# Designing an antibody against a DUF3764 protein

A glutamate, flanked in sequence by isoleucines on one side and a serine on the other, stands out in this site on a DUF3764 domain-containing protein from Rhodospirillales. The binder is an antibody Fv whose heavy chain (HC) and light chain (LC) both reach that acidic side chain. All structures and binding changes here come from a computer model's assessment of predicted interfaces, not from measurement.

Target sequence: MSLTAIITFEISNTYEEWEPGFYAAQPTARKAGIYDLAHGYDPENPNKCMVVVQAPSVEALQEFFNKNVEAVAASGHIIESTLISFYNV

Starting design: VH: EVQLQQSGAELVRPGASVKLSCTASGFTFTNAFAHWVKQRPEQGLEWIGRILLKNGETRYAPKFQDKATITADTSSNTAYLQLSSLTSEDTAVYYCTRQDVDSGKSMAYWGQGTTLTVSS VL: DIQMTQTTSSLSASLGDRVTISCRASQDIFFMLNWYQQKPDGTVKLLIYYTNNLHSGVPSRFSGSGSGTDYSLTISNLEQEDIATYFCQQSKGNTFTFGGGTKLEIK

Predicted starting complex, target first:
């Protein structure tokens, strides 16, 4: 039923500027069944970030991203840098 | 409005190098990608690579890694494409494109294209 | 690299028709599929970004759909100005790649 997604991406701002927007998006994400498990950045390249989420399906995560793409971009997340890997749990 | 103005047509000999330019106007965007795209006559579009204007980080398609060098000058809001060791295979129109940071749209703005002809 | 295939290289249709242009990826591209229009004069414009989002100023007769490896662009109620070549492009991988293009002609 549920999946874990590991999402890596670059940000156009700093982690300290990006993270509040990520926290602000969590109520909307939870309503879509998407739960934050972990997030952070590469200590050797702080512009490279990682988010780990639990999602009900690949389709649900895709719909969430499509619906919210402008808000995600506005947080500093550079959409075209995004890599997503899915794992069963 | 954002406009991308590319340098003019080039006629060059095989073996030479050329540097094409693309200047943006309408706003300053140092945290956006600039891309270069190649189109040979009667052919499709090929992505060459991109540069993040903020820090100069580049990425290239494998076939262009030894052919193309992408640079930028943030003070003039200009991206450059240098092509080396030119051959007839490099005859093409070259487009520059820019990301729209606010919306996350990749290749949202396109220049008019620069025609490069490699002829002996 | 992720290969993008547009099997139909050219397509003829009548004014007012609905046409669908297909694009297939060699692997899952997770909605990261864009559509571009290239007019006969060489002008290139973004039409649709990330599967189904219309770029500003694009007429609502254009729409996109798809998931996984299979994507499509639909043009309803064709108009004369829709004469162009249409390219899909994926932005999921480390390198971006375009489909071969589909040339649309109005007869």
């Amino acid at each position: 039923m549920s999946l874990t997604a590991i999402i890596t991406f670059e940000i156009s701002n700093t982690y300290e500027e990006w993270e509040p927007g990520f926290y602000a998006a969590q109520p909307t994400a939870r309503k879509a069944g998407i739960y934050d498990l972990a997030h952070g950045y590469d200590p050797e390249n702080p512009n490279k970030c990682m988010v780990v989420v639990q999602a009900p399906s690949v389709e649900a995560l895709q719909e969430f991203f499509n619906k919210n793409v402008e808000a995600v971009a506005a947080s500093g997340h550079i959409i075209e840098s995004t890599l997503i890997s899915f794992y069963n749990v | 409005e954002v406009q991308l103005q590319q340098s003019g047509a080039e006629l060059v000999r095989p073996g030479a190098s050329v540097k094409l330019s693309c200047t943006a106007s309408g706003f300053t965007f140092t945290n956006a990608f600039a891309h270069w795209v190649k189109q040979r006559p009667e052919q499709g579009l090929e992505w060459i690579g991109r540069i993040l204007l903020k820090n100069g980080e580049t990425r290239y398609a494998p076939k262009f890694q030894d052919k193309a060098t992408i640079t930028a000058d943030t003070s003039s809001n200009t991206a450059y494409l240098q092509l080396s060791s030119l051959t007839s295979e490099d005859t093409a129109v070259y487009y520059c494109t820019r990301q729209d940071v606010d919306s996350g749209k990749s290749m949202a703005y396109w220049g008019q294209g620069t025609t490069l002809t490699v002829s002996s | 690299d992720i290969q993008m295939t547009q099997t139909t290289s050219s397509l003829s249709a009548s004014l007012g028709d609905r046409v669908t242009i297909s694009c297939r990826a060699s692997q899952d591209i997770f909605f990261m599929l864009n559509w571009y229009q290239q007019k006969p004069d060489g002008t290139v414009k973004l039409l649709i970004y990330y599967t189904n989002n219309l770029h500003s100023g694009v007429p609502s007769r254009f729409s996109g759909s798809g998931s996984g490896t299979d994507y499509s662009l639909t043009i309803s109620n064709l108009e004369q100005e829709d004469i162009a070549t249409y390219f899909c492009q994926q932005s999921k991988g480390n390198t971006f790649t375009f489909g071969g293009g589909t040339k649309l002609e109005i007869k």

Numbering is sequential along each chain rather than by an antibody scheme. Binder residues are marked HC or LC, and the rest belong to the target.

At the start, that glutamate, Glu80, forms a salt bridge with HC Arg50 and hydrogen bonds with HC His35 and HC Ser106. Aromatic LC side chains rest against Phe65, Val69, Ile79 and Phe86. Each trial modifies the working design, the best so far, and is compared with it.

## 1. HC position 33

HC Phe33 packs against Ile78 and Glu80. What follows from changing HC phenylalanine 33 to glutamine?

Prediction: The variant is predicted to bind worse and is set aside. Its pose is uncertain, but a flexible polar amide probably covers Ile78 less well than an aromatic ring.

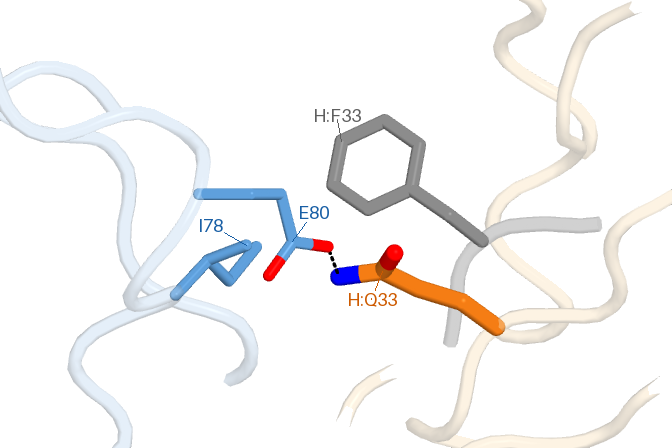
HC phenylalanine 33 (gray) to glutamine (orange), with target Ile78 and Glu80 in blue. The close-ups each come from a single predicted structure, whose polar contacts are dashed; the description keeps to bonds found in a majority of the models.

## 2. HC position 35 and LC position 31

HC His35 hydrogen-bonds to Glu80, while LC Phe31 lies against Gln62, Phe65 and Asn66. How do HC histidine 35 to arginine and LC phenylalanine 31 to tyrosine fare together?

Prediction: Predicted affinity falls, and neither is kept. No reliable pose emerges. The longer arginine or the added hydroxyl may fit poorly, but their effects cannot be separated.

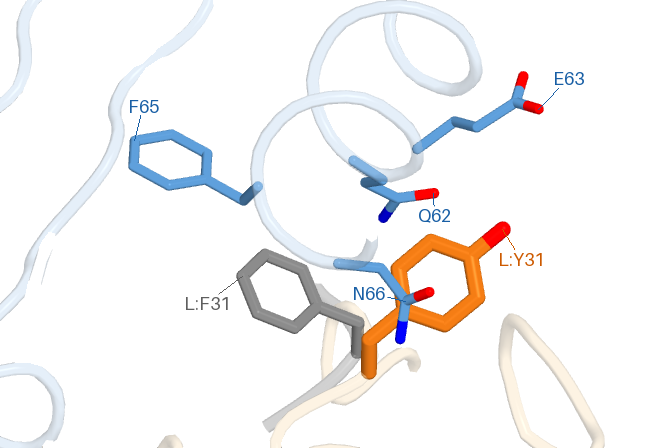
LC phenylalanine 31 to tyrosine, beside Gln62, Phe65 and Asn66.

## 3. HC positions 101 and 103

HC Val101 grazes Ala73, and HC Ser103 lightly brushes Val69, Glu70 and Ala73. What comes of HC valine 101 to isoleucine with HC serine 103 to alanine?

Prediction: Predicted affinity is far lower, so the working design stands. The variant cannot be placed with confidence, and the faint original contacts do not explain so large a loss.

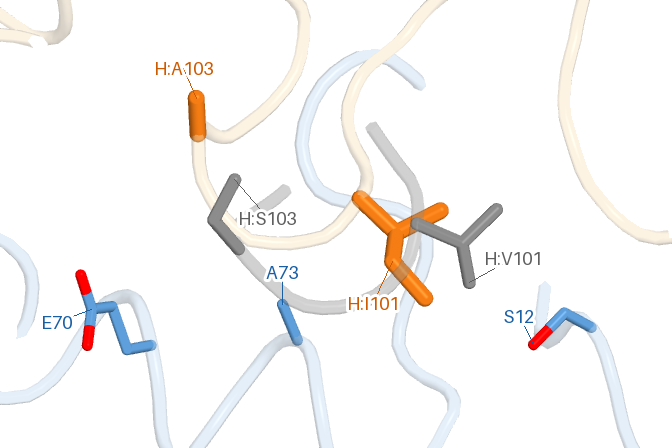
HC valine 101 to isoleucine and HC serine 103 to alanine, overlaid on the earlier pose near Ser12, Glu70 and Ala73.

## 4. HC position 102 and LC position 30

HC Asp102 only just reaches Glu70, Ala73 and Ala74, while LC Phe30 rests on Val58, Gln62 and Phe86. What happens with HC aspartate 102 to threonine and LC phenylalanine 30 to lysine?

Prediction: This variant is predicted to bind far worse and is dropped. Its contacts are uncertain. A charged lysine may suit the largely nonpolar patch poorly, though the threonine could also contribute.

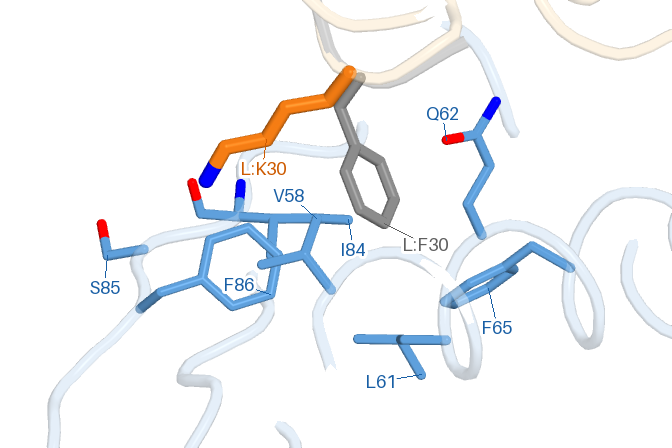
LC phenylalanine 30 to lysine, overlaid on the earlier pose near Val58, Gln62 and Phe86.

## 5. HC positions 33 and 103

HC Phe33 meets Ile78 and Glu80, and HC Ser103 skims Val69, Glu70 and Ala73. What is the effect of HC phenylalanine 33 to isoleucine plus HC serine 103 to glycine?

Prediction: Predicted affinity falls sharply, and both are discarded. There is no dependable pose to inspect. Isoleucine may lack the ring's reach, or glycine may loosen its loop.

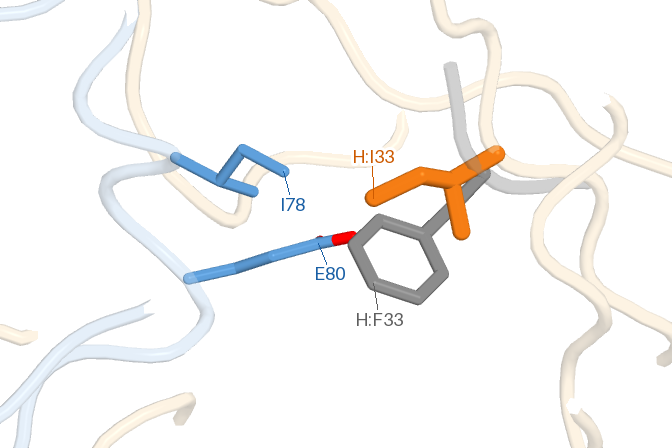
HC phenylalanine 33 to isoleucine, overlaid on the earlier pose beside Ile78 and Glu80.

## 6. HC position 59 and LC position 31

HC Arg59 has no consistent target partner, whereas LC Phe31 contacts Gln62, Phe65 and Asn66. How does the design respond to HC arginine 59 to serine and LC phenylalanine 31 to valine?

Prediction: It is predicted to bind much worse, so neither replacement stays. The pose is unresolved. Valine may be too short to cover this helical surface, although losing the arginine may matter too.

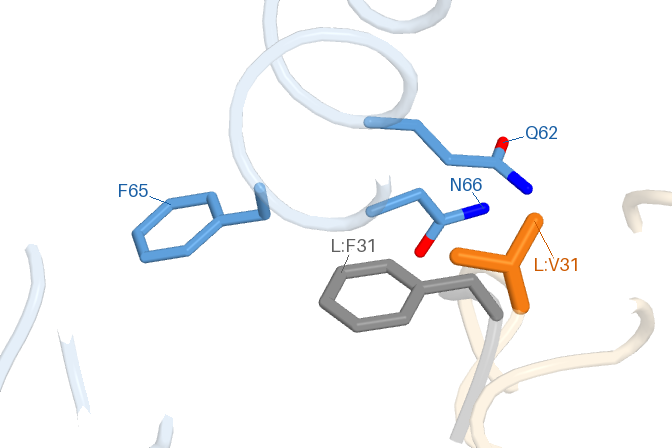
LC phenylalanine 31 to valine, overlaid on the earlier pose beside Gln62, Phe65 and Asn66.

## 7. LC position 31

LC Phe31 sits against Gln62, Phe65 and Asn66. What does LC phenylalanine 31 to methionine do alone?

Prediction: Predicted affinity is lower, and phenylalanine remains. The new contacts cannot be assigned reliably. A rigid, wholly nonpolar ring seems preferred here, which also fits the tyrosine and valine variants.

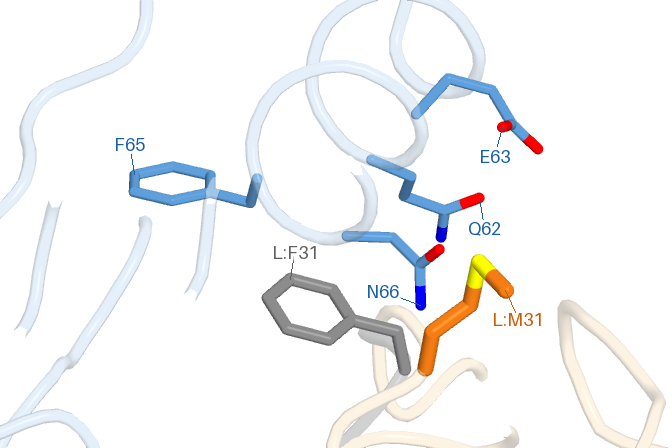
LC phenylalanine 31 to methionine, near Gln62, Phe65 and Asn66.

## 8. HC position 54 and LC position 30

HC Lys54 hydrogen-bonds to the Ser12 backbone, and LC Phe30 covers Val58, Gln62 and Phe86. Where do HC lysine 54 to tyrosine and LC phenylalanine 30 to methionine lead?

Prediction: Predicted affinity falls steeply, leaving the working design unchanged. Without a trustworthy pose, losing the lysine's hydrogen bond and losing the ring's packing are both plausible causes.

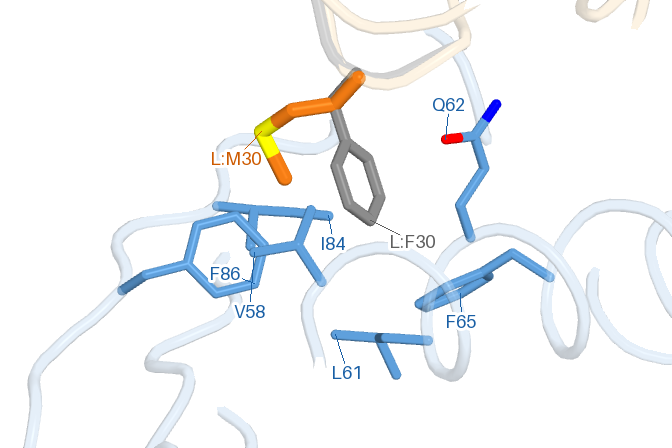
LC phenylalanine 30 to methionine, overlaid on the earlier pose near Val58, Gln62 and Phe86.

## 9. HC position 52 and LC position 32

HC Leu52 makes marginal contact with Glu10, and LC Met32 leans on Thr82. What results from HC leucine 52 to arginine with LC methionine 32 to phenylalanine?

Prediction: Predicted affinity rises greatly, and both enter the working design. HC Arg52 packs against Ser12 and hydrogen-bonds to its backbone, while LC Phe32 reaches Phe65 as well as Thr82. Either the polar anchor or the aromatic packing could drive the gain, or both.

Elsewhere, HC Arg59 gains a salt bridge with Glu10, and hydrogen bonds form from HC Gln99 to Glu80 and from HC Asp102 to Ser12. HC Asn31 stops packing against Ser12, and Glu80 loses its packing with HC Phe33 and its hydrogen bond with HC His35.

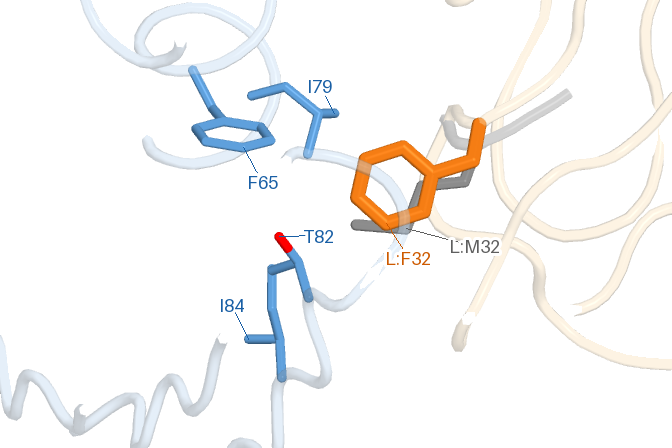
LC methionine 32 to phenylalanine, among Phe65, Ile79, Thr82 and Ile84.

## 10. HC position 106

In the working design, HC Ser106 now only grazes Glu80. How does HC serine 106 to proline fare?

Prediction: The variant is predicted to bind far better and becomes the working design. Proline also scarcely meets Glu80, so its own contact does not explain the gain. However, LC Lys92 now packs against Leu83, and LC Gly93 forms a backbone-to-backbone hydrogen bond with Thr82. HC Asp102 loses hydrogen bonds to Ser12 and the Ala74 backbone, as does LC Tyr49 to Glu70. Proline restricts the backbone and may hold its loop in a favorable shape.

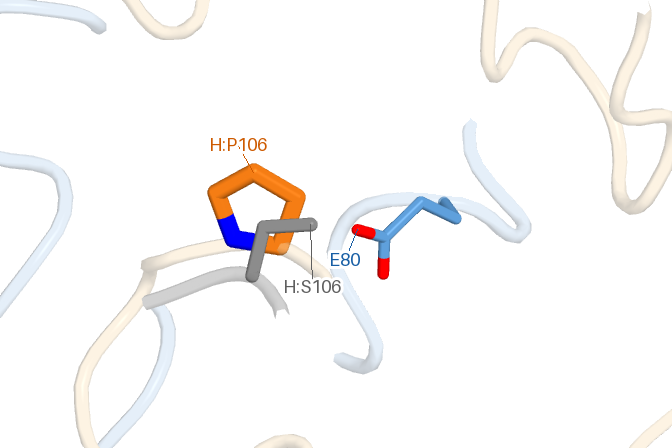
HC serine 106 to proline, beside Glu80.

## 11. LC positions 30 and 96

LC Phe30 now rests on Ile84 and Phe86, and LC Phe96 lies against Glu80. What follows from LC phenylalanine 30 to tryptophan and LC phenylalanine 96 to arginine?

Prediction: Predicted affinity is lower, and both phenylalanines stay. LC Trp30 contacts Leu83 and Ile84 but leaves Phe86, while LC Arg96 keeps the Glu80 packing and adds a salt bridge to it. LC Lys92 loses its Leu83 packing, and hydrogen bonds from LC Gly93 to Thr82 and from LC Asn94 to Glu10 disappear. Disturbing this loop may cost more than the salt bridge returns.

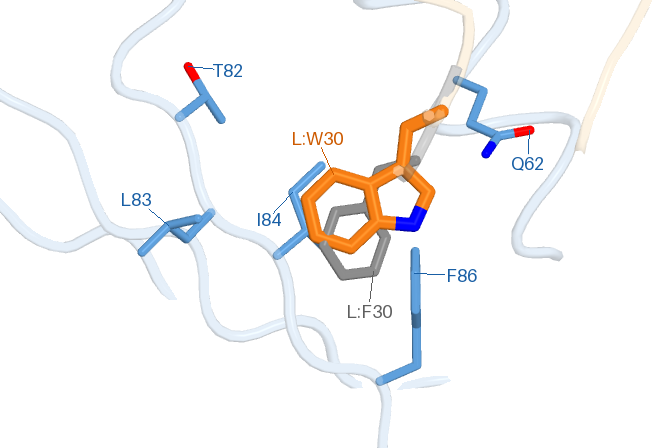
LC phenylalanine 30 to tryptophan, near Leu83, Ile84 and Phe86.

## 12. LC position 53

LC Asn53 has only a glancing contact with Asn66. What does LC asparagine 53 to arginine bring?

Prediction: Predicted affinity is about the same, and the replacement is not kept. Arginine hydrogen-bonds to the Asn66 backbone, packs against Asn66 and Val69, and forms a salt bridge with Glu70. The cost of ordering and dehydrating a long, charged side chain may cancel these gains.

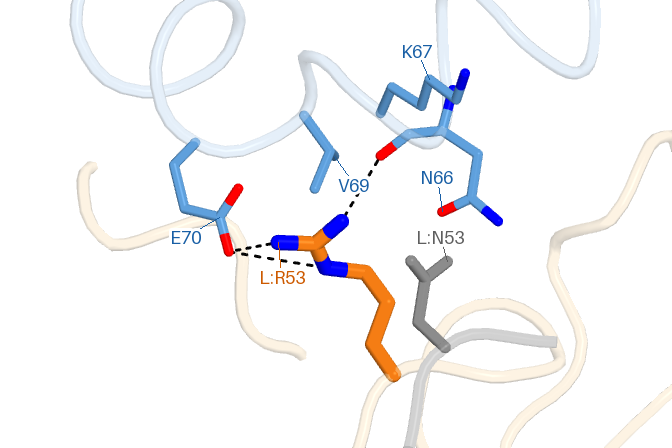
LC asparagine 53 to arginine, beside Asn66, Val69 and Glu70.

## 13. LC position 94

LC Asn94 hydrogen-bonds to Glu10, touches Ser81 and shares a backbone-to-backbone hydrogen bond with Glu80. What happens on changing LC asparagine 94 to glycine?

Prediction: The design is predicted to bind worse, so asparagine stays. Only the backbone bond to Glu80 survives, suggesting that the side chain's contacts matter, though glycine's flexibility may also hurt.

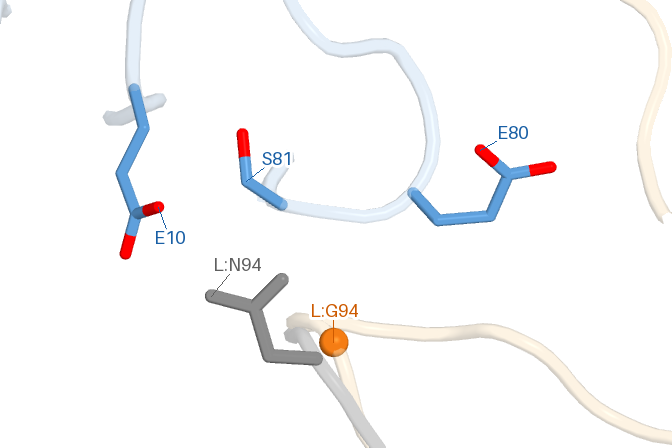
LC asparagine 94 to glycine, with Glu10, Glu80 and Ser81.

## 14. LC position 52

LC Asn52 hydrogen-bonds to Asn66. How does LC asparagine 52 to threonine compare?

Prediction: Predicted affinity holds roughly steady, and the working design keeps asparagine. Threonine also hydrogen-bonds to Asn66, so its hydroxyl apparently substitutes for the amide.

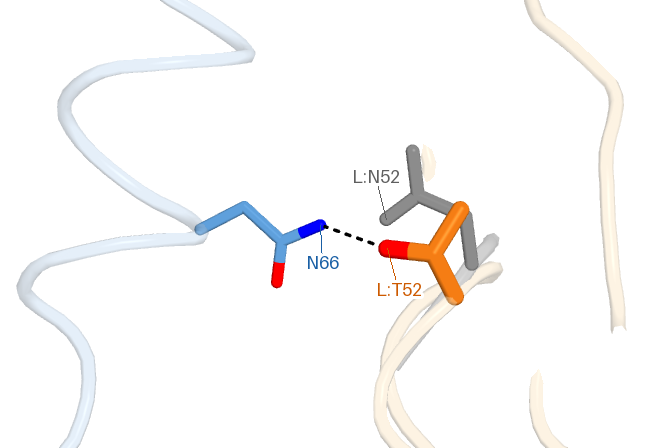
LC asparagine 52 to threonine, beside Asn66.

## 15. HC position 29 and LC position 92

HC Phe29 makes no lasting target contact, and LC Lys92 lies against Leu83. What comes of HC phenylalanine 29 to serine with LC lysine 92 to tyrosine?

Prediction: Predicted affinity is higher, and both are carried forward. HC Ser29 likewise has no steady partner, while LC Tyr92 packs against Thr82 and Leu83 and hydrogen-bonds to the Ile84 backbone. A ring with a polar tip plausibly suits this strand, but the trial does not isolate either replacement.

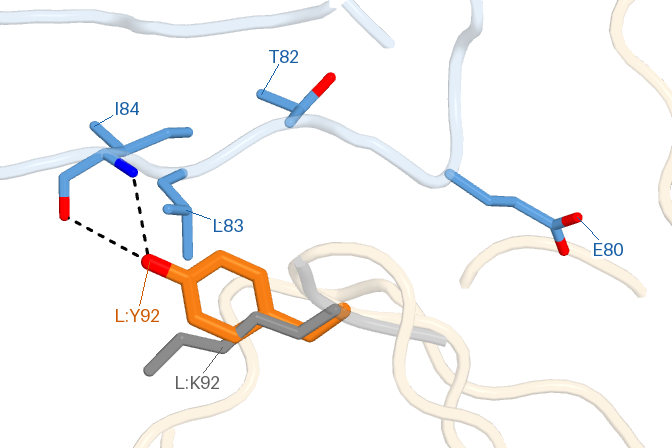
LC lysine 92 to tyrosine, along Thr82, Leu83 and Ile84.

## What this target wants from a binder

The best design overall comes from trial 15 and carries HC Ser29, HC Arg52, HC Pro106, LC Phe32 and LC Tyr92. It is predicted to bind far better than the start, with a confidently modelled interface.

Final design: VH: EVQLQQSGAELVRPGASVKLSCTASGFTSTNAFAHWVKQRPEQGLEWIGRIRLKNGETRYAPKFQDKATITADTSSNTAYLQLSSLTSEDTAVYYCTRQDVDSGKPMAYWGQGTTLTVSS VL: DIQMTQTTSSLSASLGDRVTISCRASQDIFFFLNWYQQKPDGTVKLLIYYTNNLHSGVPSRFSGSGSGTDYSLTISNLEQEDIATYFCQQSYGNTFTFGGGTKLEIK

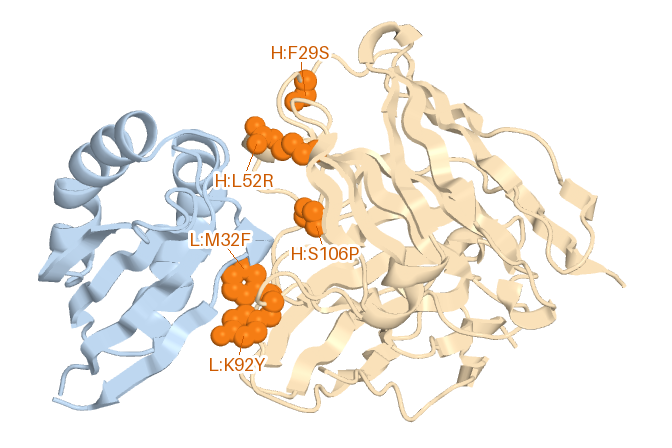
The final complex, with the target pale blue, the binder pale orange and side chains that differ from the start as orange spheres.

The predictions favor aromatic cover for the target's nonpolar surface: LC Phe30 on Ile84 and Phe86, LC Phe31 and LC Phe32 on Phe65, LC Tyr50 on Val69 and Ile79, LC Tyr92 on Leu83, and HC Phe33 on Ile78.

Around Glu80, they favor hydrogen bonds from the neutral HC Gln99 and LC Ser91, packing from LC Phe96, and a proline at HC position 106. Backbone hydrogen bonds tie LC Gly93 to Glu80 and Thr82, and LC Asn94 to Glu80. Polar side chains complete the site, with HC Arg59 and LC Asn94 meeting Glu10, and HC Asn31 and HC Arg52 meeting Ser12.

The predictions argue against glutamine at HC position 33, methionine at LC position 31 and glycine at LC position 94. Replacing LC Phe30 or HC Ser103 also looks risky, though that evidence comes only from paired replacements. An added salt bridge, even to Glu80, does not guarantee higher predicted affinity.